Designing a nanobody against an ArsR family regulator

The target is a bacterial transcriptional regulator of the ArsR family. Its binding site spans a helical surface and neighboring strands joined by a loop. All structures and binding effects described here are computed predictions, not laboratory measurements.

Target sequence: MAIIQQVEQPIDIPSTKAYAHLFHTLGDPTRLAIVQHLASGEHRVRDLRQHMGLAQSTVSKHVSYLVECGLLTARIEGRSTWYSLADPALLRTLISATEKVLEATGKPARLGPHLHKSGVLPSTSESSAAATHLGGK

Starting nanobody: QVQLVESGGGLVQAGGSLRLSCAASGFRFSRRVIYWYRQAPGKEREWVAAINGDGSDIEYADSVKGRFTISRDNAKNTVYLQMNSLKPEDTAVYYCYVDLGEDYWGQGTQVTVSA

Both chains are numbered sequentially, without an antibody numbering scheme. Initially, the nanobody's first binding loop, CDR1, meets target Ser64, Val67 and Glu68. CDR2 gathers around target Ile76 on a strand, while CDR3 reaches target Lys61 and Ser64. Each variant is built from, and compared with, the best design so far.

The first variant combines R31N and R32F in CDR1, and predicted binding is reduced. Binder Arg31 originally hydrogen-bonds to the backbone of target Glu68, while Arg32 forms a salt bridge with Glu68 and hydrogen-bonds to Ser64. Replacing both arginines may sacrifice too much, but the variant's placement is uncertain and neither substitution can be blamed alone. The starting design is kept.

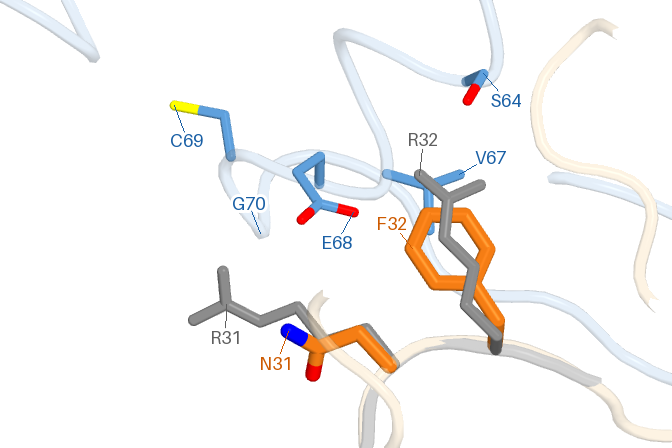
R31N and R32F overlaid on the earlier pose near target Ser64, Val67 and Glu68, with old side chains gray, new ones orange and target residues blue. Only one of the repeated predictions is pictured each time, with dashes for its possible hydrogen bonds; the discussion ignores those that don't recur across predictions.

With R28P in CDR1 and N52D and D57E in CDR2, predicted affinity decreases sharply. Binder Arg28 had a backbone hydrogen bond to target Glu68, and Asn52 and Asp57 lay against target Ile76. Proline constrains the backbone, and added charge may suit a hydrophobic neighbor poorly. No reliable pose confirms either idea, and the substitutions are dropped.

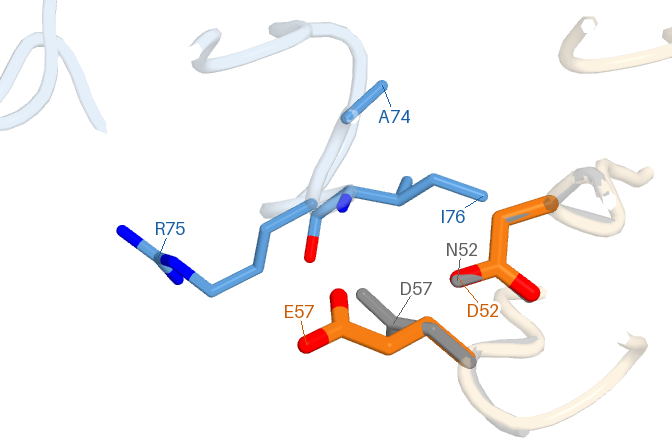
D57E and N52D overlaid on the earlier pose beside target Ala74, Arg75 and Ile76.

Pairing F29N with D57S improves predicted binding. Binder position 29 in CDR1 has no persistent target contact with either residue. Ser57 gives up aspartate's packing on target Ile76 but preserves the hydrogen bond to its backbone. A small, neutral hydroxyl may serve this strand better than a carboxylate, although its effect is not isolated. Both substitutions are carried forward.

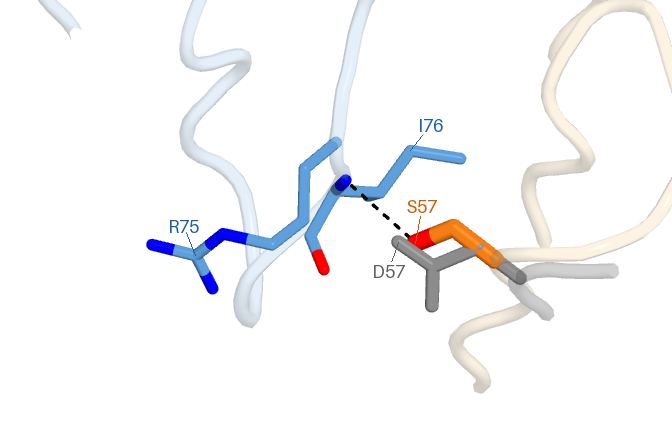
D57S beside target Arg75 and Ile76.

A50M, in CDR2, greatly reduces predicted binding. Binder Ala50 rests its methyl group on target Ile76, and the much longer methionine probably lacks room there. The variant cannot be placed with confidence, and alanine stays.

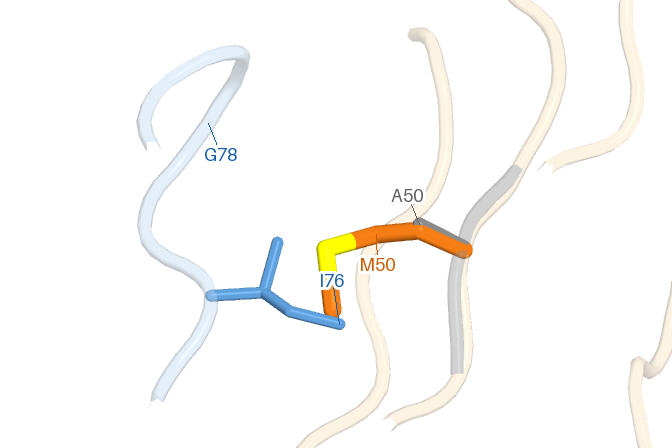
A50M overlaid on the earlier pose near target Ile76 and Gly78.

In CDR3, D99L and L100I together bring a large decrease in predicted affinity. Binder Asp99 only grazed target Ser60, while the backbone of Leu100 hydrogen-bonded to target Ser64. Losing a polar group or adding a branch near the backbone could disturb this loop, but the new contacts are uncertain. Neither substitution is kept.

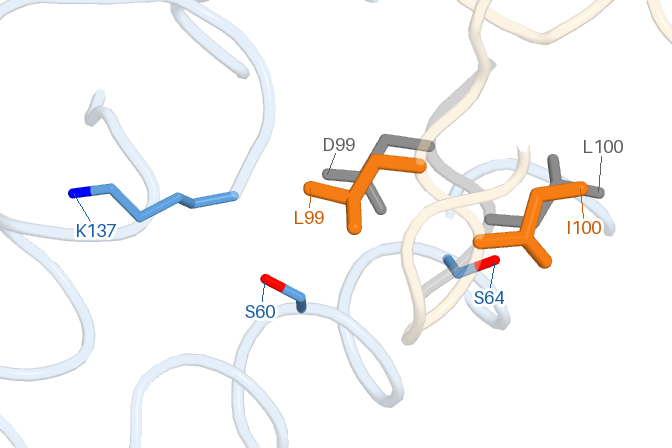
D99L and L100I with target Ser60, Ser64 and Lys137.

When R31P accompanies S57L, predicted binding is strongly reduced. Binder Arg31 had lain against target Val67 and Gly70 and bonded to the Glu68 backbone, while Ser57 bonded to the Ile76 backbone. Neither new side chain can form hydrogen bonds, so both regions may suffer. The pose is unreliable, and the pair is discarded.

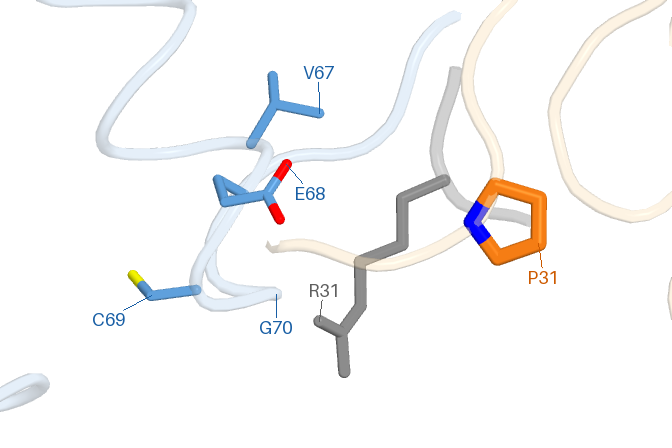
R31P overlaid on the earlier pose near target Val67, Glu68, Cys69 and Gly70.

The combination of S57I and E102D also decreases predicted affinity greatly, with no dependable pose. Isoleucine removes the binder's hydroxyl beside target Ile76. In CDR3, aspartate retains the charge of binder Glu102 but may be too short for its salt bridge to target Lys61. Either could be responsible, and both are set aside.

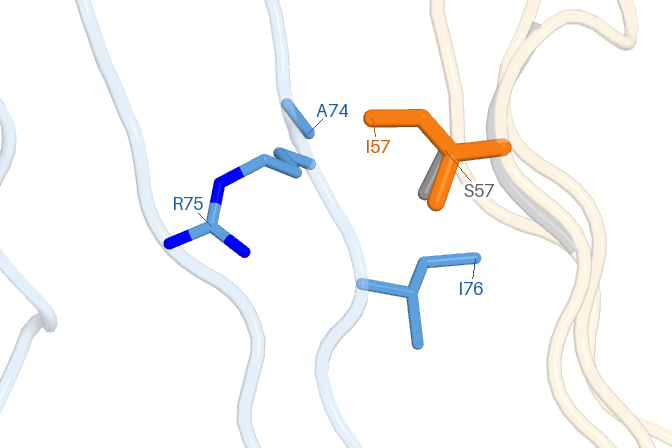
S57I overlaid on the earlier pose beside target Ala74, Arg75 and Ile76.

R28G, R31G and R32L replace the CDR1 arginines, and predicted binding is much reduced. The new residues merely brush target Ser64, Val67 and Glu68, and the nanobody shifts. Binder Phe27 gains packing on target Tyr65, and binder Ser57 on Ile76, but CDR3 loses its bonds to Ser64 and Lys61. The arginines appear collectively to position the nanobody, and they are retained.

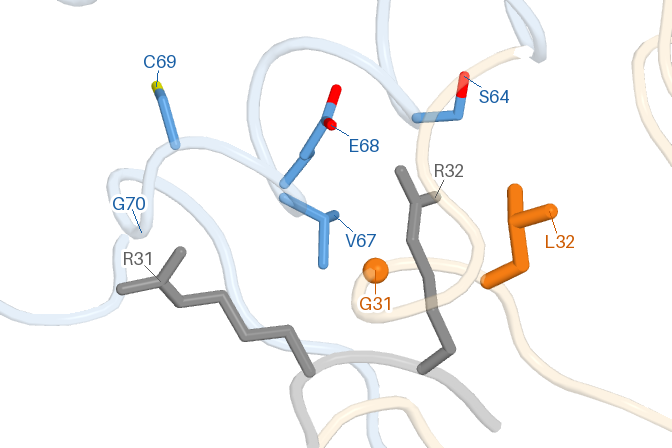
R31G and R32L near target Ser64, Val67, Glu68 and Gly70.

Predicted affinity decreases steeply with F27W and V33E in CDR1 plus G101V in CDR3. Binder Val33 had packed against target Ile76, whereas Phe27 and Gly101 only skimmed the helical surface. Charge beside isoleucine or extra bulk near the helix could be costly, but the uncertain pose leaves this open. None is adopted.

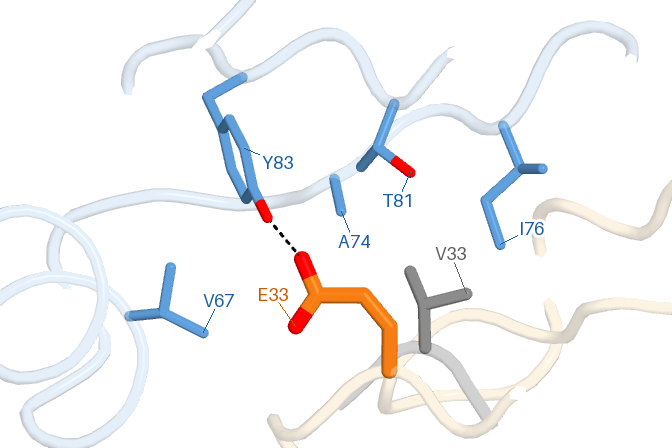
V33E among target Val67, Ala74, Ile76, Thr81 and Tyr83.

The reversion N29F, together with E59S in CDR2, increases predicted affinity. Binder position 29 again has no lasting contact. Glu59 had lain against target Ile76, Glu77 and Gly78; Ser59 still meets Ile76 and Gly78 and adds a hydrogen bond to the Gly78 backbone. That bond and the removal of negative charge near Glu77 plausibly help, though the substitutions are not separated. This becomes the best design so far.

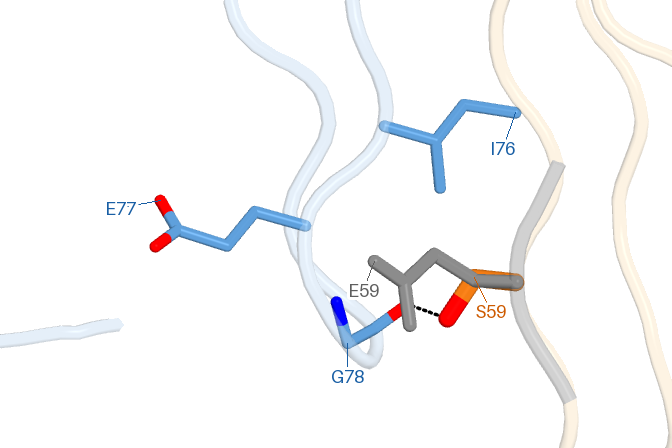
E59S beside target Ile76, Glu77 and Gly78.

A50G leaves predicted binding essentially unchanged. Without its methyl group, binder position 50 scarcely reaches target Ile76. Together with the methionine result, this suggests that smallness matters more here than the contact itself. Ala50 remains.

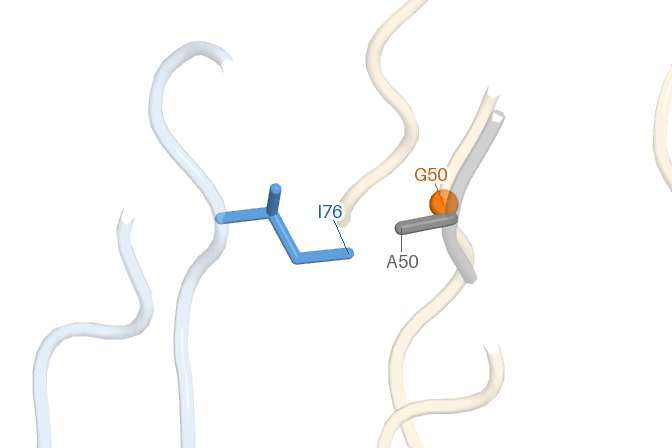
A50G beside target Ile76.

With R32K, predicted binding is reduced. Binder Lys32 keeps arginine's hydrogen bonds to target Ser64 and still packs on Val67 and Glu68, but loses the Glu68 salt bridge and packing on Ser64. Binder Leu100 also loses its bond to Ser64, while Asp99 gains one to target Ser60 and Arg31 gains packing on Glu68. Positive charge alone seems insufficient, perhaps because arginine's flat end fits better. Lysine is not carried forward.

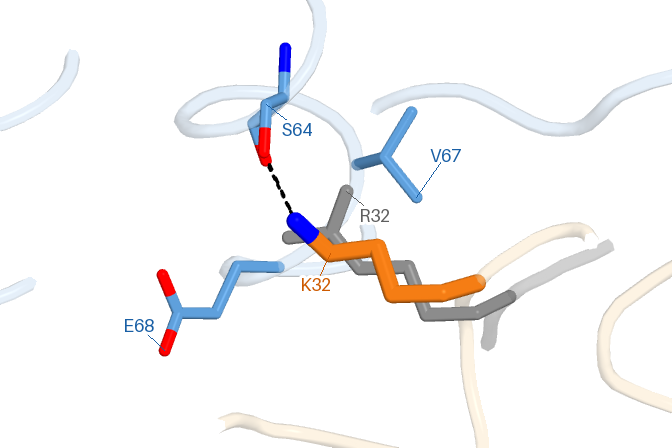
R32K against target Ser64, Val67 and Glu68.

For S59L, predicted affinity decreases greatly and the pose becomes doubtful. Leucine lacks the hydroxyl with which binder Ser59 presumably engages the backbone of target Gly78, and it may crowd that loop. As the only substitution, it makes a direct case for keeping serine.

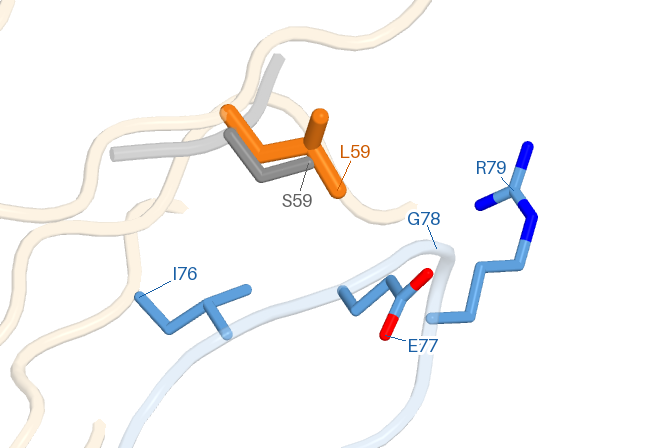
S59L overlaid on the earlier pose near target Ile76, Glu77, Gly78 and Arg79.

Y35K, in CDR1, improves predicted binding. Binder Tyr35 had hydrogen-bonded to target Thr81, whereas Lys35 makes only glancing contact with Thr81 and Arg79. The contacts do not explain the gain, but they suggest that the tyrosine's bond is dispensable. Lys35 joins the best design so far.

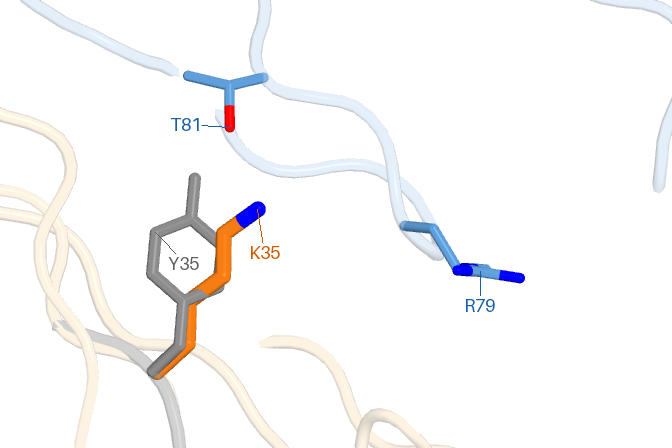
Y35K near target Arg79 and Thr81.

Combining F29N, S30F and R32F in CDR1 increases predicted affinity. Binder Asn29 now packs on target Glu68 and forms backbone hydrogen bonds with it, while position 30 stays without a steady contact. Phe32 gives up arginine's hydrogen bonds and salt bridge but still covers target Ser64, Val67 and Glu68. Binder Arg28, Asn52 and Asp99 gain contacts with target His21, Ala74 and Ser60, respectively, while Val33 loses Ile76 and Leu100 loses its bond to Ser64. Unlike the earlier R32F variant, this one retains Arg31 and carries several other changes, so phenylalanine's value may depend on context. All three substitutions are kept.

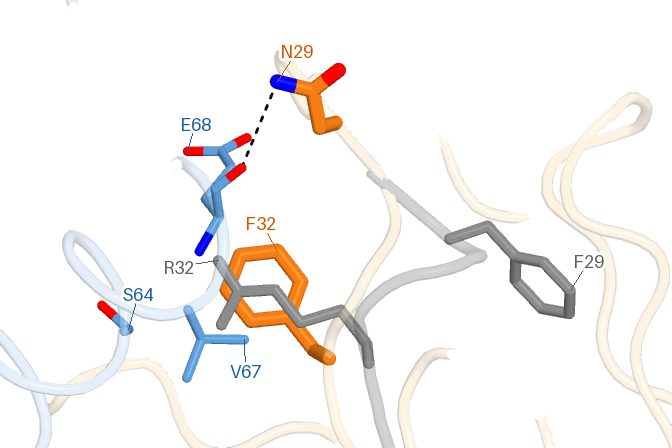
R32F and F29N beside target Ser64, Val67 and Glu68.

This last variant is the best overall, with a confidently modelled interface and predicted binding greatly improved over the start. It carries F29N, S30F, R32F, Y35K, D57S and E59S.

Final nanobody: QVQLVESGGGLVQAGGSLRLSCAASGFRNFRFVIKWYRQAPGKEREWVAAINGDGSSISYADSVKGRFTISRDNAKNTVYLQMNSLKPEDTAVYYCYVDLGEDYWGQGTQVTVSA

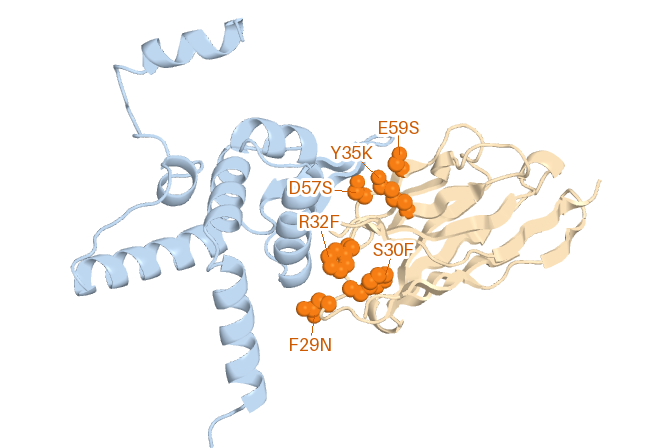
The final complex, with the target pale blue, the binder pale orange and side chains that differ from the start as orange spheres.

On the target's helical surface, the predictions favor polar contacts around broad packing. Binder Arg28 reaches target His21 and Glu68, Asn29 engages Glu68, and Arg31 bonds to the Glu68 and Cys69 backbones. Position 32 appears to suit a large, flat-ended side chain over target Ser64, Val67 and Glu68: arginine, or phenylalanine in the final context. In CDR3, Asp99 bonds to target Ser60 and Leu100 rests on Ser64.

Along the target's strand and loop, the predictions favor small side chains and hydrogen bonds to backbone. Binder Asn52, Ser57 and Ser59 pair with target Ala74, Ile76 and Gly78, while framework Trp47 covers Gly78 and Arg79. Position 50 accepts alanine or glycine, and lysine is preferred to tyrosine at 35. The clearest things to avoid are methionine at 50, leucine at 59, lysine at 32 and stripping CDR1 of all its arginines. Prolines in CDR1 and hydrophobic residues at 57 also look unfavorable, though they appear only in combination with other substitutions.